Nanobody variants against a DUF2288 domain-containing protein

Target, a DUF2288 domain-containing protein from Gammaproteobacteria: MNDTAAELRARLNAETGPISWPELERHFARGVVVHVAPELDLVEVAARMVEDDRDSISAWMDAGQLGPATDAQARDWQTRRPDFWAVVAAPWVVIQEKSAG

Starting nanobody, numbered sequentially along its chain: QVQLVESGGALVQPGGSLRLSCAASGFTFSSYAMRWYRQAPGKEREWVAAISNSGLLITYEDSVKGRFTISRDDARNTVYLQMNSLKPEDTAVYYCAAIDVGAATLRAMDYDIDHWGQGTQVTVSS

Computed backbone of the complex, before any changes:
Amino acid sequence: MNDTAAELRARLNAETGPISWPELERHFARGVVVHVAPELDLVEVAARMVEDDRDSISAWMDAGQLGPATDAQARDWQTRRPDFWAVVAAPWVVIQEKSAG
Amino acid sequence: QVQLVESGGALVQPGGSLRLSCAASGFTFSSYAMRWYRQAPGKEREWVAAISNSGLLITYEDSVKGRFTISRDDARNTVYLQMNSLKPEDTAVYYCAAIDVGAATLRAMDYDIDHWGQGTQVTVSS
Repeated sequence: MNDTAAELRARLNAETGPISWPELERHFARGVVVHVAPELDLVEVAARMVEDDRDSISAWMDAGQLGPATDAQARDWQTRRPDFWAVVAAPWVVIQEKSAG
Repeated sequence: QVQLVESGGALVQPGGSLRLSCAASGFTFSSYAMRWYRQAPGKEREWVAAISNSGLLITYEDSVKGRFTISRDDARNTVYLQMNSLKPEDTAVYYCAAIDVGAATLRAMDYDIDHWGQGTQVTVSS
């Protein structure tokens, strides 16, 4: 039996943690980093990826709110060195840049 | 028992094309992310392309972007790698790998692949 929807979200929330670009870079080099726009809920996005909610994933990707991290993004991150929230929806490392403050 | 069987490797000239296949059995294919890796002589195995269980999230290693296309056919339990504009640098044994999708911890995140295939040889030589 699968986790309930609430149990999955609670587990993903508990496993969400900080990561800096130097640590994230090795995951990027392995092609597993997926970025999430600041207006979305990181845990909810990760949950929908585990649930294989194709409609939600497709809509977010079409809107530019979710996608594989690009080389341009990695170059920006190398320069700015932001911090991120990260959660794993294996094999993907799902990240969202921390807001200032 | 989980099995992954790669096929389609061949000797081709530079600029040529090949399509690799990886047939999977012994697990629920639609629940797995799939990846292609390659290992050139004297080098460590490196990732090439990855595709999510949904088929919507696709990533490529820089040197193959625009030349290689990963795809999956869940009805046939098969993942593909279409390789165009092949270069001598692409010479390697190509492996497919399956990764069970699910929640995991970042701290315990293990890059280990759940299952590997046996590999198929691609040689690009003039």

All structures and binding changes here are computed predictions, not experimental measurements.

1. What do the binder swaps Thr59→Val in CDR2 and Met109→Ser in CDR3 do? Predicted affinity is much lower, so the starting design remains the incumbent, the best so far. Thr59 hydrogen-bonds to the backbone of target Gly31, and Met109 lies against target Val88 and Val93. The variant cannot be placed reliably, but losing either the hydroxyl or the long nonpolar side chain could be responsible.

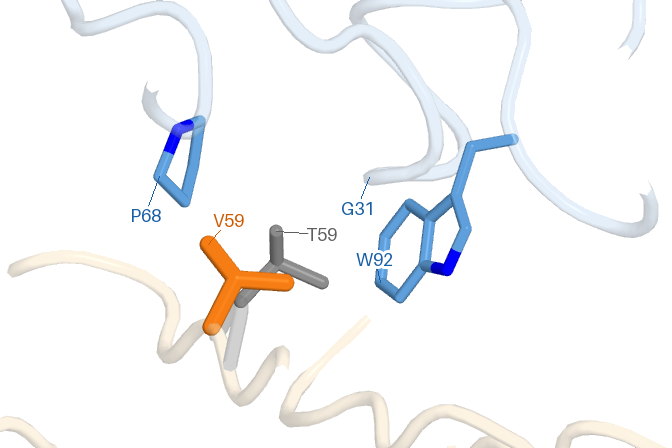
Thr59→Val, with the old side chain in gray, the new one in orange, and target Gly31, Pro68 and Trp92 in blue. The close-ups each come from a single predicted structure, whose polar contacts are dashed; the text follows the consensus of the predictions, so the two can differ.

2. How does the binder fare with Leu56→Gly in CDR2 and Gly102→Arg in CDR3? It is a far poorer predicted binder, with no dependable pose. Leu56 rests on target Arg54, Ile57 and Ser58, while Gly102 shares a backbone hydrogen bond with target Ala90. Removing the leucine side chain plausibly costs packing, though the two effects cannot be separated.

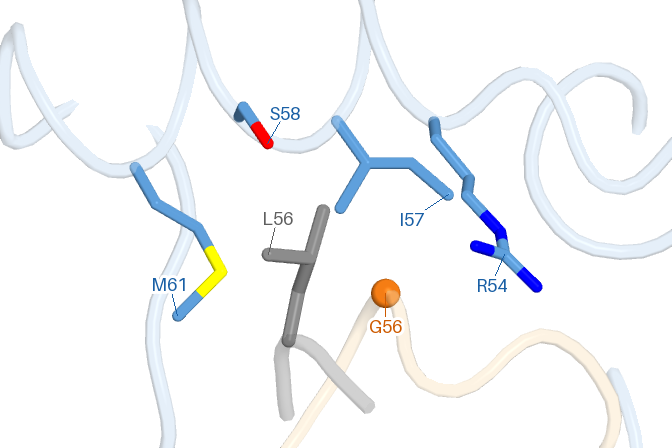
Leu56→Gly beside target Arg54, Ile57, Ser58 and Met61.

3. What follows from Ser52→Trp in CDR2 and Ala104→Val in CDR3? The pair is predicted to be harmful. Ser52 sits against target Trp92, and Ala104 touches target Val88 and hydrogen-bonds to it, backbone to backbone. Larger side chains may crowd these close contacts, but the variant's placement is uncertain.

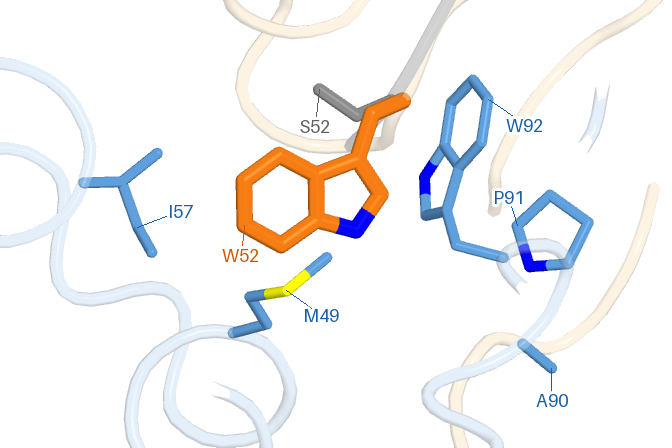
Ser52→Trp with target Met49, Ile57, Pro91 and Trp92.

4. What does Gly102→Tyr do alone? The predicted effect is strongly negative, and no reliable complex emerges. Tyrosine could in principle keep the backbone bond to target Ala90, so that contact does not explain the result. Its rigid ring may fit poorly at this point in the loop.

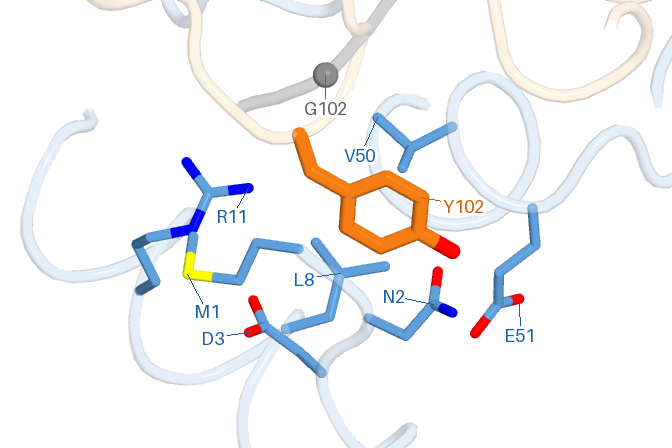
Gly102→Tyr with target Leu8, Arg11, Val50 and Glu51.

5. Does Ser54→Glu in CDR2 matter? It is predicted to be harmless but no improvement, and the incumbent stays. Serine only grazes target Asp52 and Arg54. Glutamate leans on target Arg54 and Ile57 and bonds to that arginine through its own backbone, but brings a like charge near target Asp52. Elsewhere, binder Thr59 gains contact with target Trp92, while hydrogen bonds to target Arg30 and Ala90 and contact with target Leu12 disappear. Gains and losses seem to cancel.

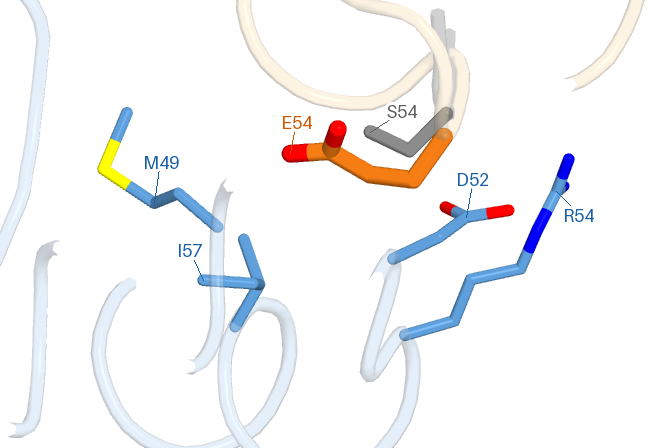
Ser54→Glu among target Met49, Asp52, Arg54 and Ile57.

6. What if Asn53→Arg and Ser54→Asp in CDR2 join Leu106→Met and Tyr111→Asp in CDR3? Predicted affinity is far lower. The CDR2 pair hardly meets the target, whereas Leu106 covers target Val88 and Val93, and Tyr111 lies on target His27 and Arg30, hydrogen-bonding to the histidine. Losing the aromatic ring is one possible cause, untestable with combined swaps and no trustworthy pose.

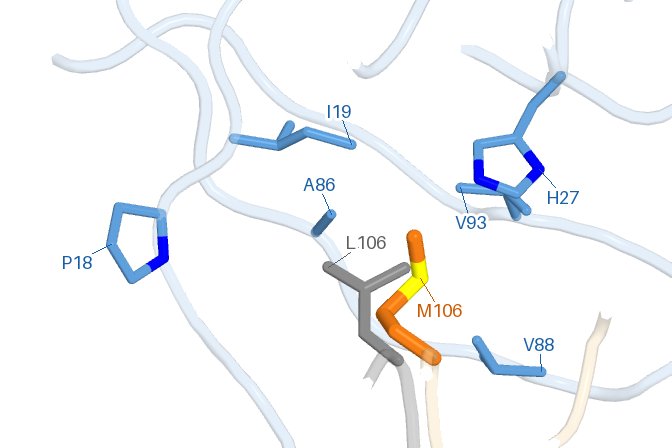
Leu106→Met with target Ile19, Ala86, Val88 and Val93.

7. How do Asn53→Val, Leu56→Tyr, Thr105→Tyr and Leu106→Met act together? They are predicted to be very harmful. The swaps alter the leucines resting on target Ile57 and Val88, as well as Thr105, which meets target Glu15 from CDR3. The new rings may be hard to accommodate, though the modelled arrangement is too uncertain to tell.

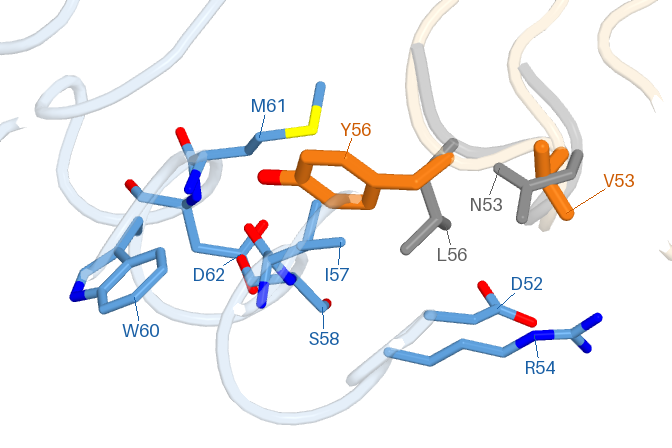
Leu56→Tyr and Asn53→Val, laid onto the incumbent's pose, with target Asp52, Arg54, Ile57 and Met61.

8. What comes of Ser54→Asn, Leu57→Val, Gly102→Lys and Thr105→Ile? The result is a much poorer predicted binder whose position is unresolved. In the incumbent, Leu57 of CDR2 nestles among target Val34, Met61, Gly67, Pro68 and Trp92. The shorter valine might underfill this nonpolar patch, but the other swaps could contribute too.

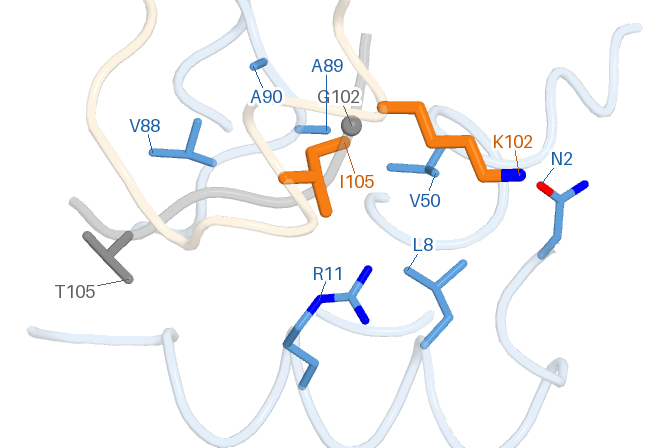
Thr105→Ile and Gly102→Lys, laid onto the incumbent's pose, with target Arg11, Val50, Val88 and Ala90.

9. Where do Leu56→Ala and Ile58→Tyr, both in CDR2, leave the design? Predicted affinity is lower. Ile58 merely brushes target Pro68, while Leu56 lies along the target helix bearing Ile57 and Ser58. Alanine probably covers less of that helix, though no firm pose confirms it.

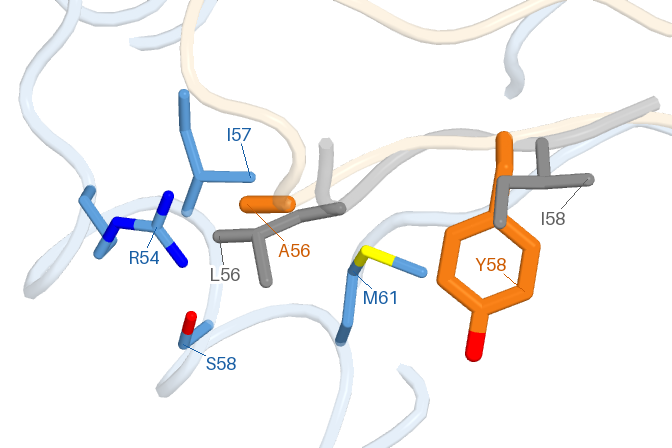
Leu56→Ala and Ile58→Tyr with target Arg54, Ile57, Ser58 and Met61.

10. What happens with Asp100→Leu and Ala104→Gly in CDR3? Predicted affinity is much higher, and this variant becomes the incumbent. Position 100 only skims target Ala90 before and after. Gly104 keeps the backbone bond to target Val88 but gives up alanine's packing there. These contacts do not explain the gain. Shedding a charge near a nonpolar surface may help, as may a more flexible backbone, but neither swap is tested alone.

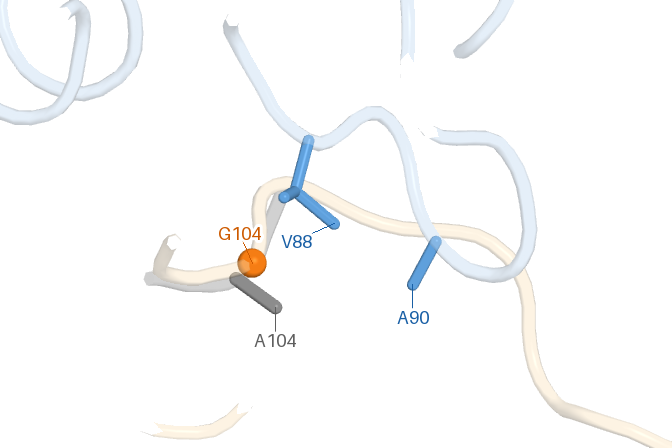
Ala104→Gly beside target Val88 and Ala90.

11. How does the new incumbent take Leu56→Asp with the CDR3 swaps Val101→Trp, Gly102→Tyr and Arg107→Leu? The predicted effect is strongly negative, leaving no credible pose. In the incumbent, Val101 touches target Val50, and Arg107 has no lasting partner. A charge replacing leucine beside target Ile57 could hurt, as could added bulk, including the tyrosine that fares badly alone in trial 4.

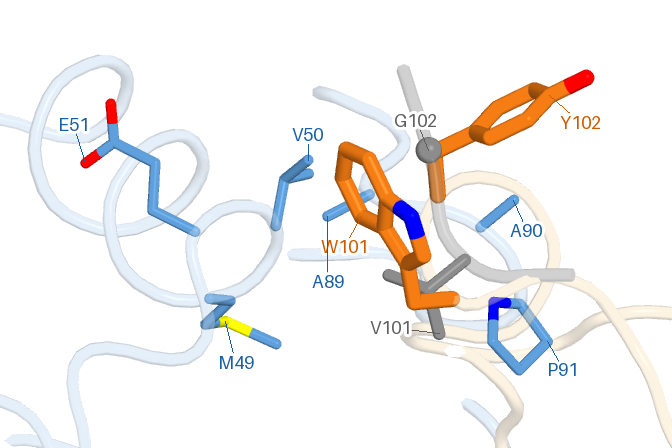
Val101→Trp and Gly102→Tyr, laid onto the incumbent's pose, with target Met49, Val50, Ala90 and Pro91.

12. What is the effect of Ile51→Pro in CDR2? It is predicted to be very harmful. Ile51 makes only glancing contact with target Trp92, and the variant has no settled placement. Proline restricts the backbone and lacks an amide hydrogen, so it may distort the strand leading into the loop.

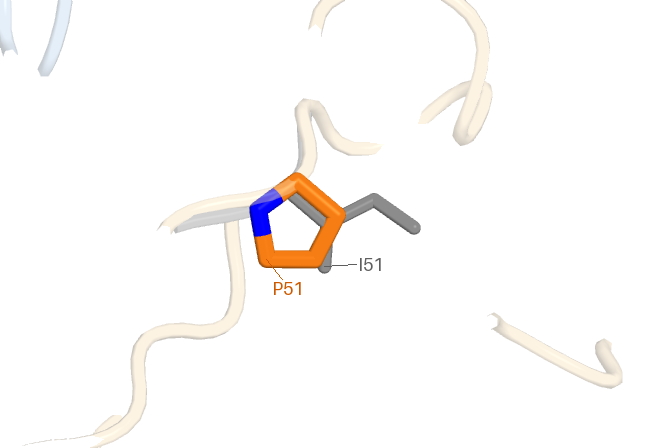
Ile51→Pro, with no target residue near enough to draw.

13. How do Ser54→Asn in CDR2 and Ala103→Gly in CDR3 compare with the incumbent? They make a poorer predicted binder. Ser54 by now hydrogen-bonds through its backbone to target Asp52 and Arg54, and asparagine also bonds to both. Ala103 presses against target Arg11 and Leu12, whereas glycine makes only faint contacts. Binder Tyr111 gains a bond to target His27, but binder Asp74 loses its salt bridge to target Arg54, and Val101 leaves target Val50. The missing methyl group is a plausible cause, though not an isolated one.

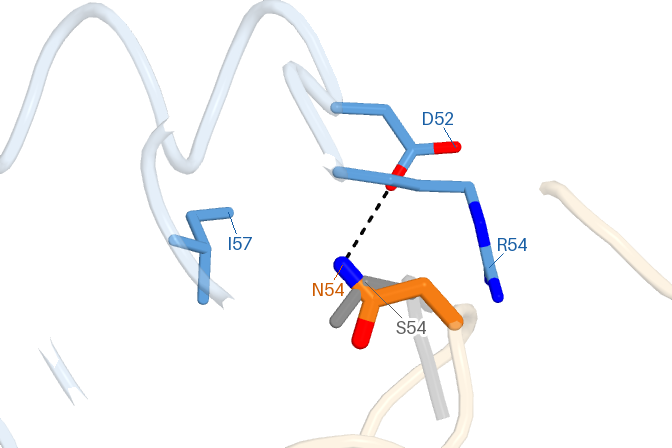
Ser54→Asn beside target Asp52, Arg54 and Ile57.

14. What does Thr105→Lys do on its own? The predicted effect is positive, and the swap is kept. Both side chains lie against target Glu15, whose negative charge may suit lysine, although no salt bridge appears between them. The benefit could also be indirect, since binder Arg107 gains a salt bridge with target Glu23 and a hydrogen bond to the backbone of target Pro18.

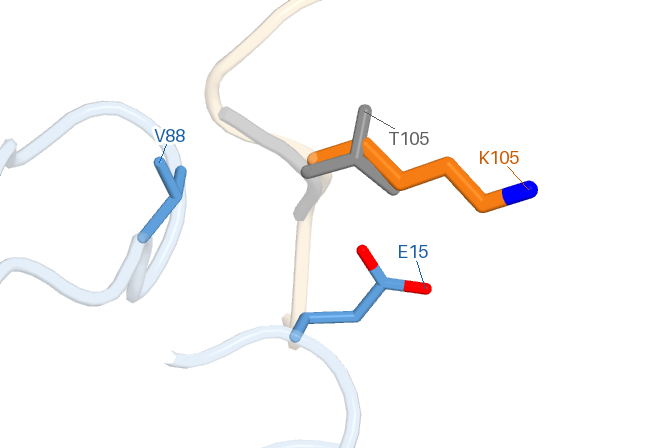
Thr105→Lys with target Glu15 and Val88.

15. What about Arg35→Met in CDR1 with Gly102→Arg, Arg107→Lys and Met109→Ala? This is a better predicted binder and becomes the incumbent. Met35 settles against target Pro91, which arginine scarcely reaches, and Arg102 preserves the backbone bond to target Ala90. Lys107 drops the links to target Pro18 and Glu23, and Ala109 surrenders most contact with target Val88, Pro91 and Val93, while binder Asp110 gains a salt bridge with target Arg26. The new contacts may outweigh the lost ones, but no single swap earns the credit. Glycine is evidently not essential at binder position 102.

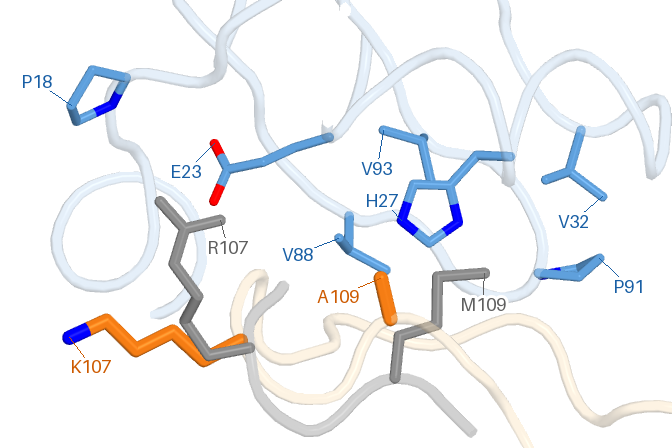
Met109→Ala and Arg107→Lys with target Pro18, Glu23, Val88 and Val93.

16. What results from Thr59→Gln and Tyr111→Ile? Predicted affinity is far lower, and neither swap is kept. Gln59 still touches target Gly31 and Pro68, but its hydrogen bond goes to the backbone of target Ala69 instead of Gly31. Tyr111 now spans target Val88 and Pro91, while isoleucine reaches only the proline. Either the shifted bond or the reduced coverage could account for the drop.

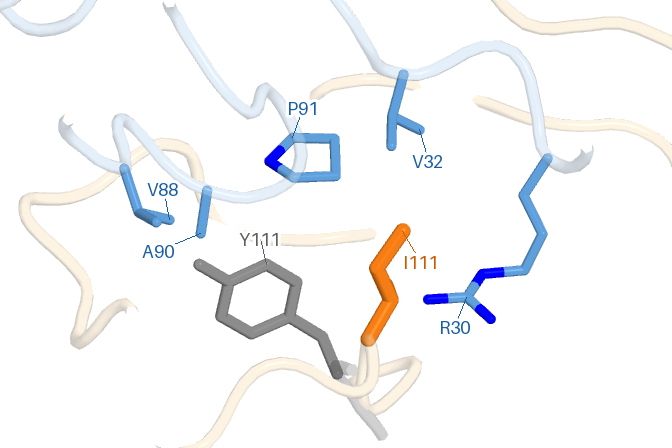
Tyr111→Ile with target Arg30, Val32, Val88 and Pro91.

The best design overall comes from trial 15 and has far higher predicted affinity than the start. It carries Arg35→Met, Asp100→Leu, Gly102→Arg, Ala104→Gly, Thr105→Lys, Arg107→Lys and Met109→Ala, and its interface is modelled with confidence.

Its sequence: QVQLVESGGALVQPGGSLRLSCAASGFTFSSYAMMWYRQAPGKEREWVAAISNSGLLITYEDSVKGRFTISRDDARNTVYLQMNSLKPEDTAVYYCAAILVRAGKLKAADYDIDHWGQGTQVTVSS

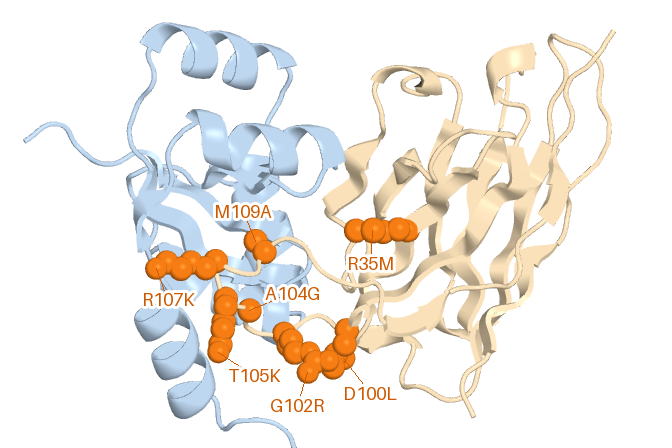
The final complex, with the target in pale blue, the binder in pale orange and side chains that differ from the start as orange spheres.

The predictions favor a binder that grips this target with nonpolar side chains and backbone hydrogen bonds. In CDR2, that means leucine at 56 against the target helix around Ile57, leucine at 57 by target Met61 and Trp92, a small residue at 52, and threonine at 59 bonding to target Gly31. In CDR3, positions 102 and 104 pair with the backbone of target Ala90 and Val88, supported by Ala103, Leu106 and aromatic Tyr111. Lysine at 105, beside target Glu15, is the only swap predicted to help in isolation. Binder Leu100, Gly104 and Met35 are favored within their combinations.

The predictions argue most directly against proline at binder position 51 and tyrosine at 102, although arginine can fit at 102. On the weaker evidence of combined swaps, they also discourage replacing the binder's Leu56, Leu57, Thr59, Leu106 or Tyr111, trimming its Ala103, or adding bulk at 52 and 104.